User: Which surface of the target, an ArsR/SmtB family transcription factor from Actinomycetes, does this nanobody cover?

Target: MANDPFAILADPVRRRILELLVGAERPAGELVKVIGDEFGIGQPAVSMQLRTLREAGCCRVRAVGSTRWYGLESAGLQGVAQWLAGLSGEPNGQSQTE

Starting nanobody: DVQLVESGGGLVQPGGSLRLSCAASGRTISTYTMGWFRQAPGKEREFVVAISAFGTAYDAVSLEGRFTISRDNAKNTVYLQINSLRPEDTAVYYCASLYLSPSDDGSPIFTPLYWGQGTLVTVSS

The two are predicted to dock like this:
Amino acid sequence: MANDPFAILADPVRRRILELLVGAERPAGELVKVIGDEFGIGQPAVSMQLRTLREAGCCRVRAVGSTRWYGLESAGLQGVAQWLAGLSGEPNGQSQTE
Amino acid sequence: DVQLVESGGGLVQPGGSLRLSCAASGRTISTYTMGWFRQAPGKEREFVVAISAFGTAYDAVSLEGRFTISRDNAKNTVYLQINSLRPEDTAVYYCASLYLSPSDDGSPIFTPLYWGQGTLVTVSS
Repeated sequence: MANDPFAILADPVRRRILELLVGAERPAGELVKVIGDEFGIGQPAVSMQLRTLREAGCCRVRAVGSTRWYGLESAGLQGVAQWLAGLSGEPNGQSQTE
Repeated sequence: DVQLVESGGGLVQPGGSLRLSCAASGRTISTYTMGWFRQAPGKEREFVVAISAFGTAYDAVSLEGRFTISRDNAKNTVYLQINSLRPEDTAVYYCASLYLSPSDDGSPIFTPLYWGQGTLVTVSS
């Protein structure tokens, strides 16, 4: 389905957008420029990927003045995170021996 | 997930210079805002400088431009150049990874995510 988090993460453009959102909220124009330059794609293509991520619950957007700022939303990725943890047999979020 | 280790501190004379390093491990810092804070004896930790993932620098106005931050993403390392050192610059200097976000008026908010252990700079006459 379009909102399957594994399908979302299969696209290298979408993975890179998510990586850029780990350390900051970023204005849409910055994401368009950085991603567009890195992948050789135009604004409509980057904007489409941002919409896909937002609709899947993987990013959030808010307005500050006239500027739209994107941030990471981890809720849309929890199914993947839990699936990966289940493969290891460890509880989520731990870094020490139990 | 990010471990930060500062180095380069030491004893210097007033008017001297030092370059501090902050080596990161665990994750690349290339998408993070990185910053330096300091804590003088008996005082609260205070902001010194920060640098965004894309090279925009932010500094505390009271420091009169004596502190310059830079980053080398290939080495996963951040630097702090301190010039014209004064006795009041004596402090433990901490590297931090920061989450950058805008306040309601658009000014930057830096939220610390991970801290280093600190490196001591002593300036004495």

Model: It covers a loop, Gly23 to Arg26, flanked by helix residues such as Glu19, Leu20, Val22, Glu30 and Val34, and strand residues including Arg62, Val64 and Trp69. The nanobody's CDR1 and CDR2 loops face the helices, while CDR3 follows the target loop toward the strands. Numbering is sequential along each chain, with no antibody scheme. All structures and binding outcomes here are computer predictions, not measurements.

User: Each mutation is in the nanobody and is compared with the best design so far. Up, down or flat: binding after Leu100Ser?

Model: Up, in the prediction, so this becomes the best design so far. Both residues at this CDR3 position form backbone-to-backbone hydrogen bonds with the target's Gly23 and Glu25. The unchanged contacts don't explain the gain.

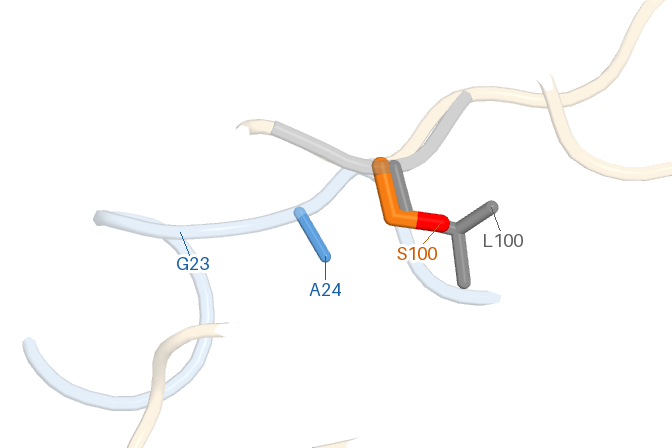
Leu100Ser beside target Gly23 and Ala24, with the old side chain gray, the new one orange and target residues blue. The close-ups each come from a single predicted structure, whose polar contacts are dashed; a bond that most other predictions lack is treated as absent in the text.

User: Is Thr31Arg harmful or helpful?

Model: Very harmful, the prediction says, so threonine stays. In CDR1, Thr31 rests against target Glu19 and Leu20, hydrogen-bonds to Glu19's backbone, and bonds through its own backbone to Arg26. Arginine keeps only the packing against Glu19. The nanobody's Phe54 gains contact with Leu20, but its Tyr99 loses a hydrogen bond to Glu25's backbone. Arginine is probably too long for this snug site.

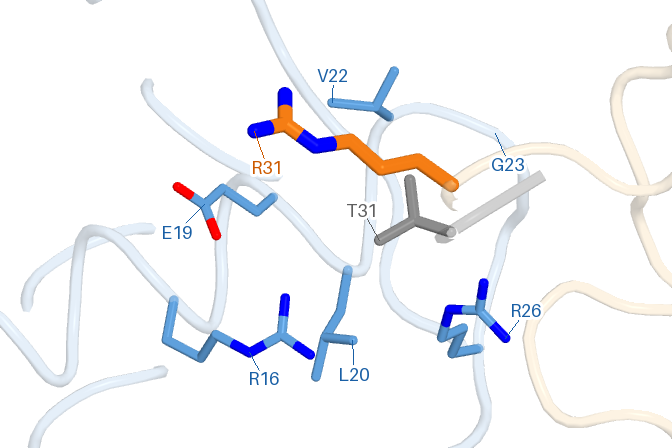
Thr31Arg with target Glu19, Leu20 and Arg26 among the residues drawn.

User: Is binding impaired by Tyr32Phe together with Ala53Met?

Model: Not at all; predicted binding is enhanced, and both carry forward. Phe32 lies against target Val22 and Gly23, as tyrosine does. In CDR2, Ala53 only grazes target Arg26, whereas methionine reaches Leu20, a suitably hydrophobic partner. The nanobody's Thr31 loses its packing against Glu19. This variant alone can't apportion the credit.

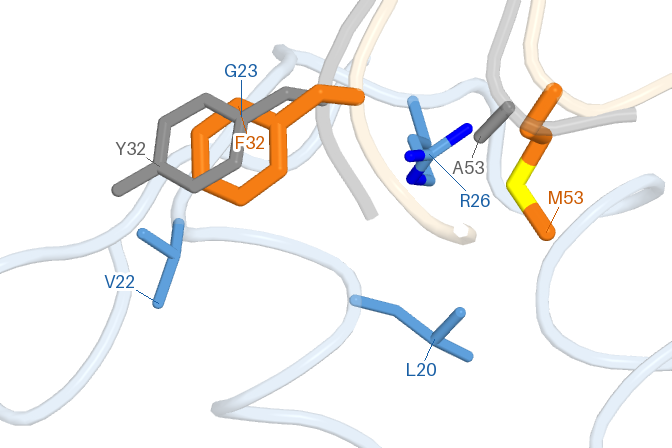
Tyr32Phe and Ala53Met with target Leu20, Val22, Gly23 and Arg26.

User: Gain, loss or no change from Ser52Asn?

Model: A predicted gain, and Asn52 joins the best design so far. Neither residue makes lasting contact with the target, so contacts offer no explanation. An effect on CDR2's shape is possible, but that is conjecture.

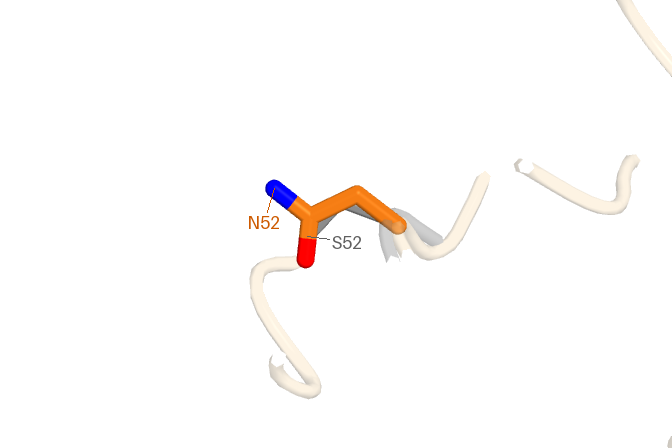
Ser52Asn, with no target residue close enough to draw.

User: Up, down or flat after Gly55Glu with Ser103Asp?

Model: Flat, as modelled, and neither is kept. Position 55 in CDR2 stays clear of the target, and position 103 in CDR3 just brushes target Val64 with either side chain. The new negative charges seem to find no partner.

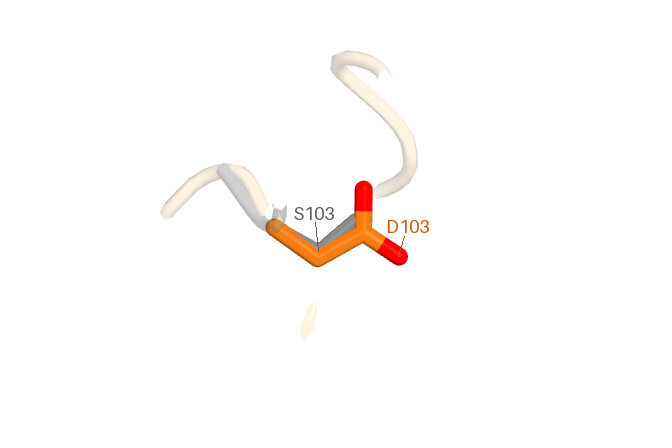
Ser103Asp, with no target residue near enough to show.

User: Is Pro108Ile harmful or helpful?

Model: Harmful, according to the prediction, so proline stays. Pro108 in CDR3 has no steady hold on the target. Isoleucine settles against target Trp69, and the nanobody's Tyr99 regains its hydrogen bond to Glu25's backbone. Added contacts don't explain a loss; perhaps proline's rigidity helps shape the loop.

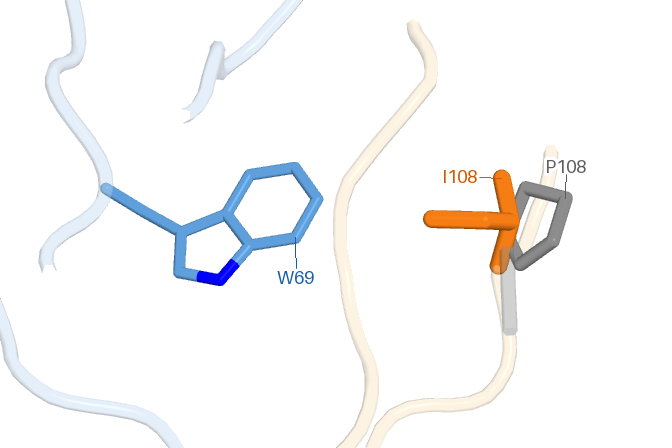
Pro108Ile beside target Trp69.

User: Is binding impaired by Thr28Ser with Ser103Asp?

Model: No, predicted binding is preserved, though neither is adopted. Position 28 in CDR1 stays off the target with either residue, and Asp103 skims target Val64 as serine does. Both appear peripheral.

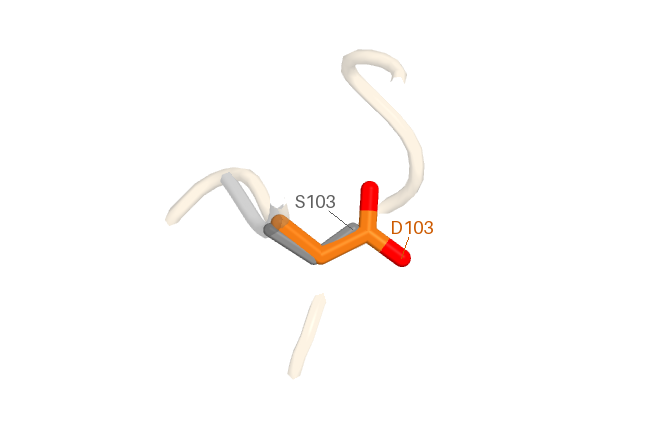
Ser103Asp, without any target residue within drawing range.

User: Gain, loss or no change from Phe32Thr?

Model: A large predicted loss, so Phe32 remains. Its ring covers target Val22 and Gly23, while threonine holds no steady contact. Tyrosine also reaches both, suggesting that this patch favors a broad aromatic side chain.

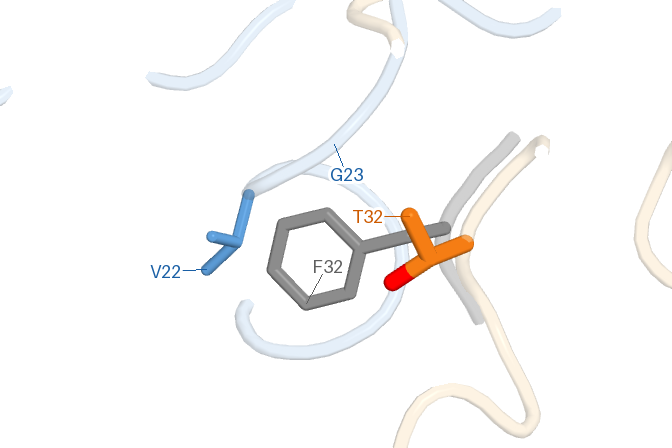
Phe32Thr with target Val22 and Gly23.

User: Up, down or flat after Leu98Arg?

Model: Sharply down in the prediction, and it is discarded. Leu98 in CDR3 only lightly touches target Gly23, yet with arginine the nanobody has no reliably predicted placement. Leucine may support the binding loops in a way a long, charged side chain cannot.

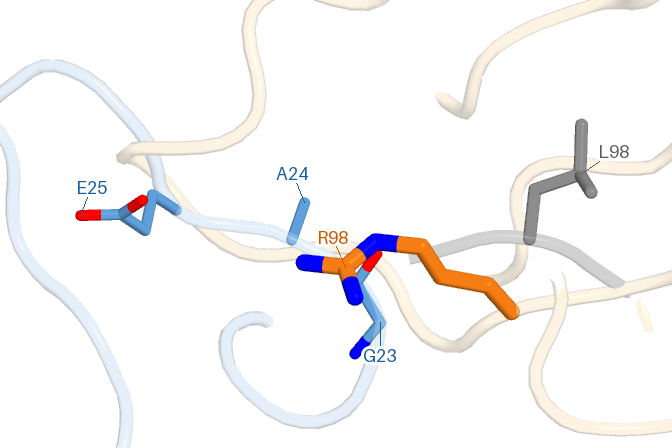
Leu98Arg laid onto the earlier design's pose, with target Gly23, Ala24 and Glu25.

User: Is Pro108Ile with Ile109Lys harmful or helpful?

Model: Neither, by the prediction, and the pair is dropped. Ile108 again reaches target Trp69, which proline doesn't, while position 109 stays off the target. Since Pro108Ile alone fares worse, lysine may offset its cost, but the contacts don't show how.

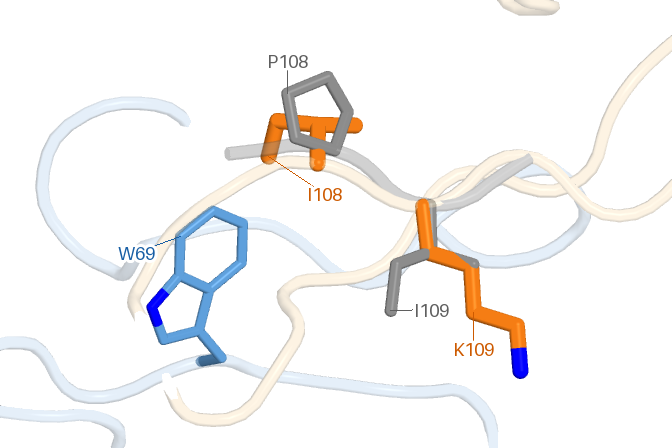
Pro108Ile and Ile109Lys with target Trp69.

User: Is binding impaired by Leu98Lys?

Model: Yes, predicted binding is severely impaired, so leucine stays. Its slight contact with target Gly23 again gives way to an uncertain binding pose. Lysine and arginine together suggest that this position tolerates long, positive side chains poorly.

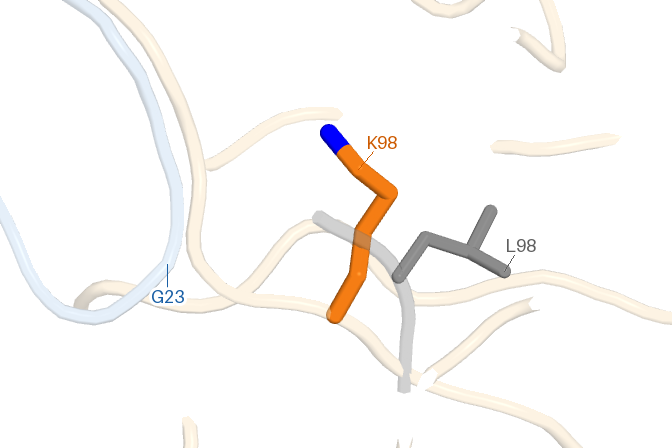
Leu98Lys laid onto the earlier design's pose, beside target Gly23.

User: Gain, loss or no change from Ser103Asp with Pro108Ile?

Model: A computed loss, and neither carries forward. Position 103 still grazes target Val64, and Ile108 adds contact with Trp69. The result resembles Pro108Ile alone, making that mutation the likelier cause.

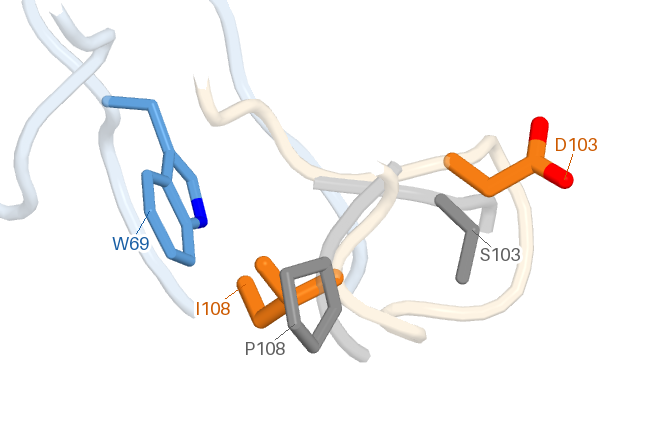
Ser103Asp and Pro108Ile with target Trp69.

User: Up, down or flat after Met53Ala?

Model: Far down, as predicted here, so Met53 is retained. Returning to alanine trades packing against target Leu20 for a faint touch on Arg26. This isolates methionine's contribution in the current design, and its hydrophobic reach is the likely reason it matters.

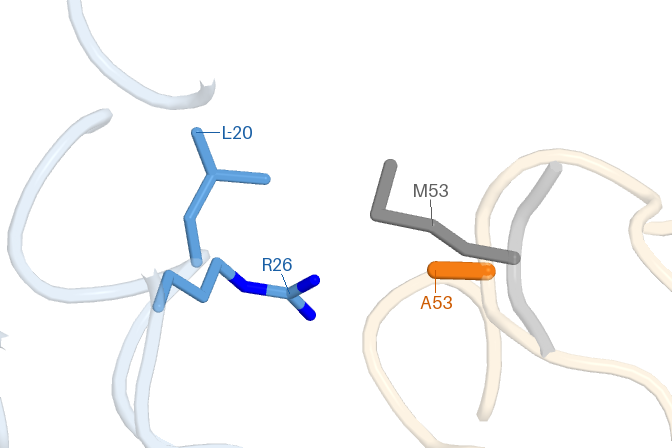
Met53Ala with target Leu20 and Arg26.

User: Is Asp104Asn harmful or helpful?

Model: Neither, in the model, and Asp104 stays. Both side chains at this CDR3 position only brush target Val64, so the negative charge seems to matter little.

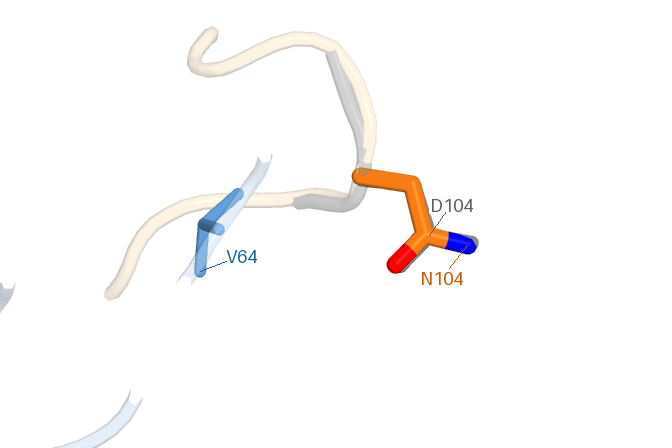
Asp104Asn beside target Val64.

User: Is binding impaired by Ser100Gln?

Model: No, it is expected to hold about level, and serine stays. Glutamine keeps the backbone hydrogen bonds to target Gly23 and Glu25. Leucine makes them too yet fares worse than serine, so a polar side chain may suit this spot.

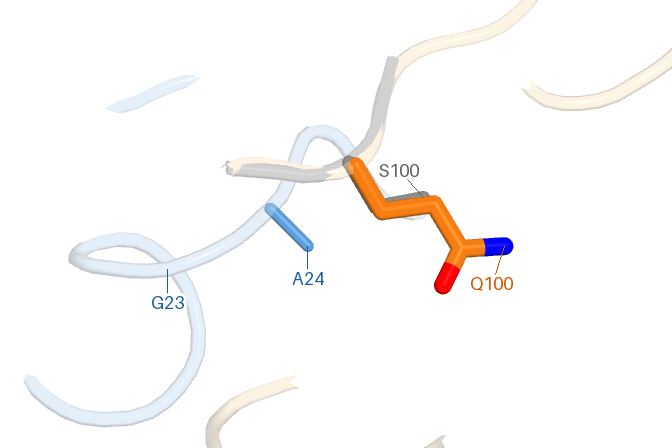
Ser100Gln with target Gly23 and Ala24.

User: Gain, loss or no change from Tyr99Ser?

Model: A large predicted loss, so tyrosine is kept. Tyr99 in CDR3 lies along target Val22, Gly23, Ala24 and Glu25, and with serine no dependable pose emerges. Such a small side chain presumably cannot replace the ring as an anchor.

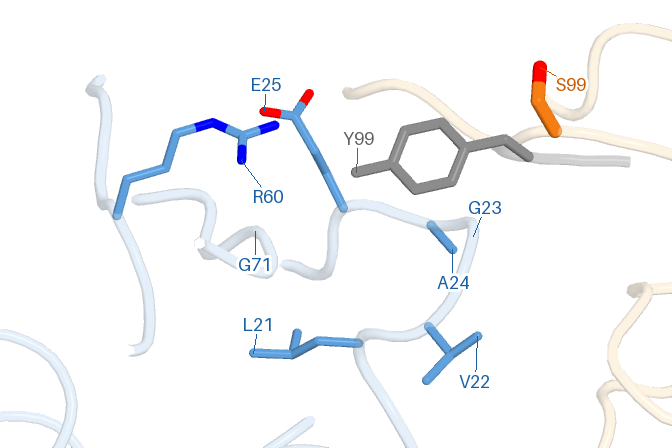
Tyr99Ser with target Val22, Gly23, Ala24 and Glu25 among the residues drawn.

User: Which design comes out best overall?

Model: The one carrying Tyr32Phe, Ser52Asn, Ala53Met and Leu100Ser. It is predicted to bind far better than the starting nanobody, with a confidently modelled interface.

Final nanobody: DVQLVESGGGLVQPGGSLRLSCAASGRTISTFTMGWFRQAPGKEREFVVAINMFGTAYDAVSLEGRFTISRDNAKNTVYLQINSLRPEDTAVYYCASLYSSPSDDGSPIFTPLYWGQGTLVTVSS

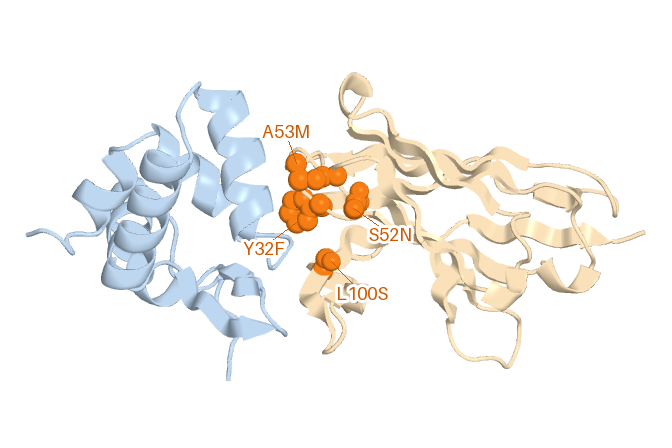
The whole final complex, with the target pale blue, the nanobody pale orange and side chains that differ from the start as orange spheres.

User: What does this target want from a binder?

Model: The predictions favor aromatic cover for the target's Val22 to Glu25 stretch, supplied by the nanobody's Tyr99 and Phe32. Beside target Leu20, they favor compact Thr31, whose backbone bonds to Arg26, and a long hydrophobic residue such as Met53. Position 100 bonds through its backbone to target Gly23 and Glu25 and does well with polar serine or glutamine. Asn52 is favored without direct contact.

The nanobody's Phe54 meets target Glu30 and Val34, Ser101 meets Glu25, and Pro102 lies against Glu25, Val64 and Trp69 while its backbone bonds to Arg62. No variant tests alternatives at those positions.

The predictions argue against small side chains at nanobody positions 32, 53 and 99, arginine at 31, and arginine or lysine in place of Leu98. They also favor keeping Pro108, since reaching target Trp69 with isoleucine brings no predicted gain. The mutations tried at 28, 55, 103 and 104 appear to make little difference.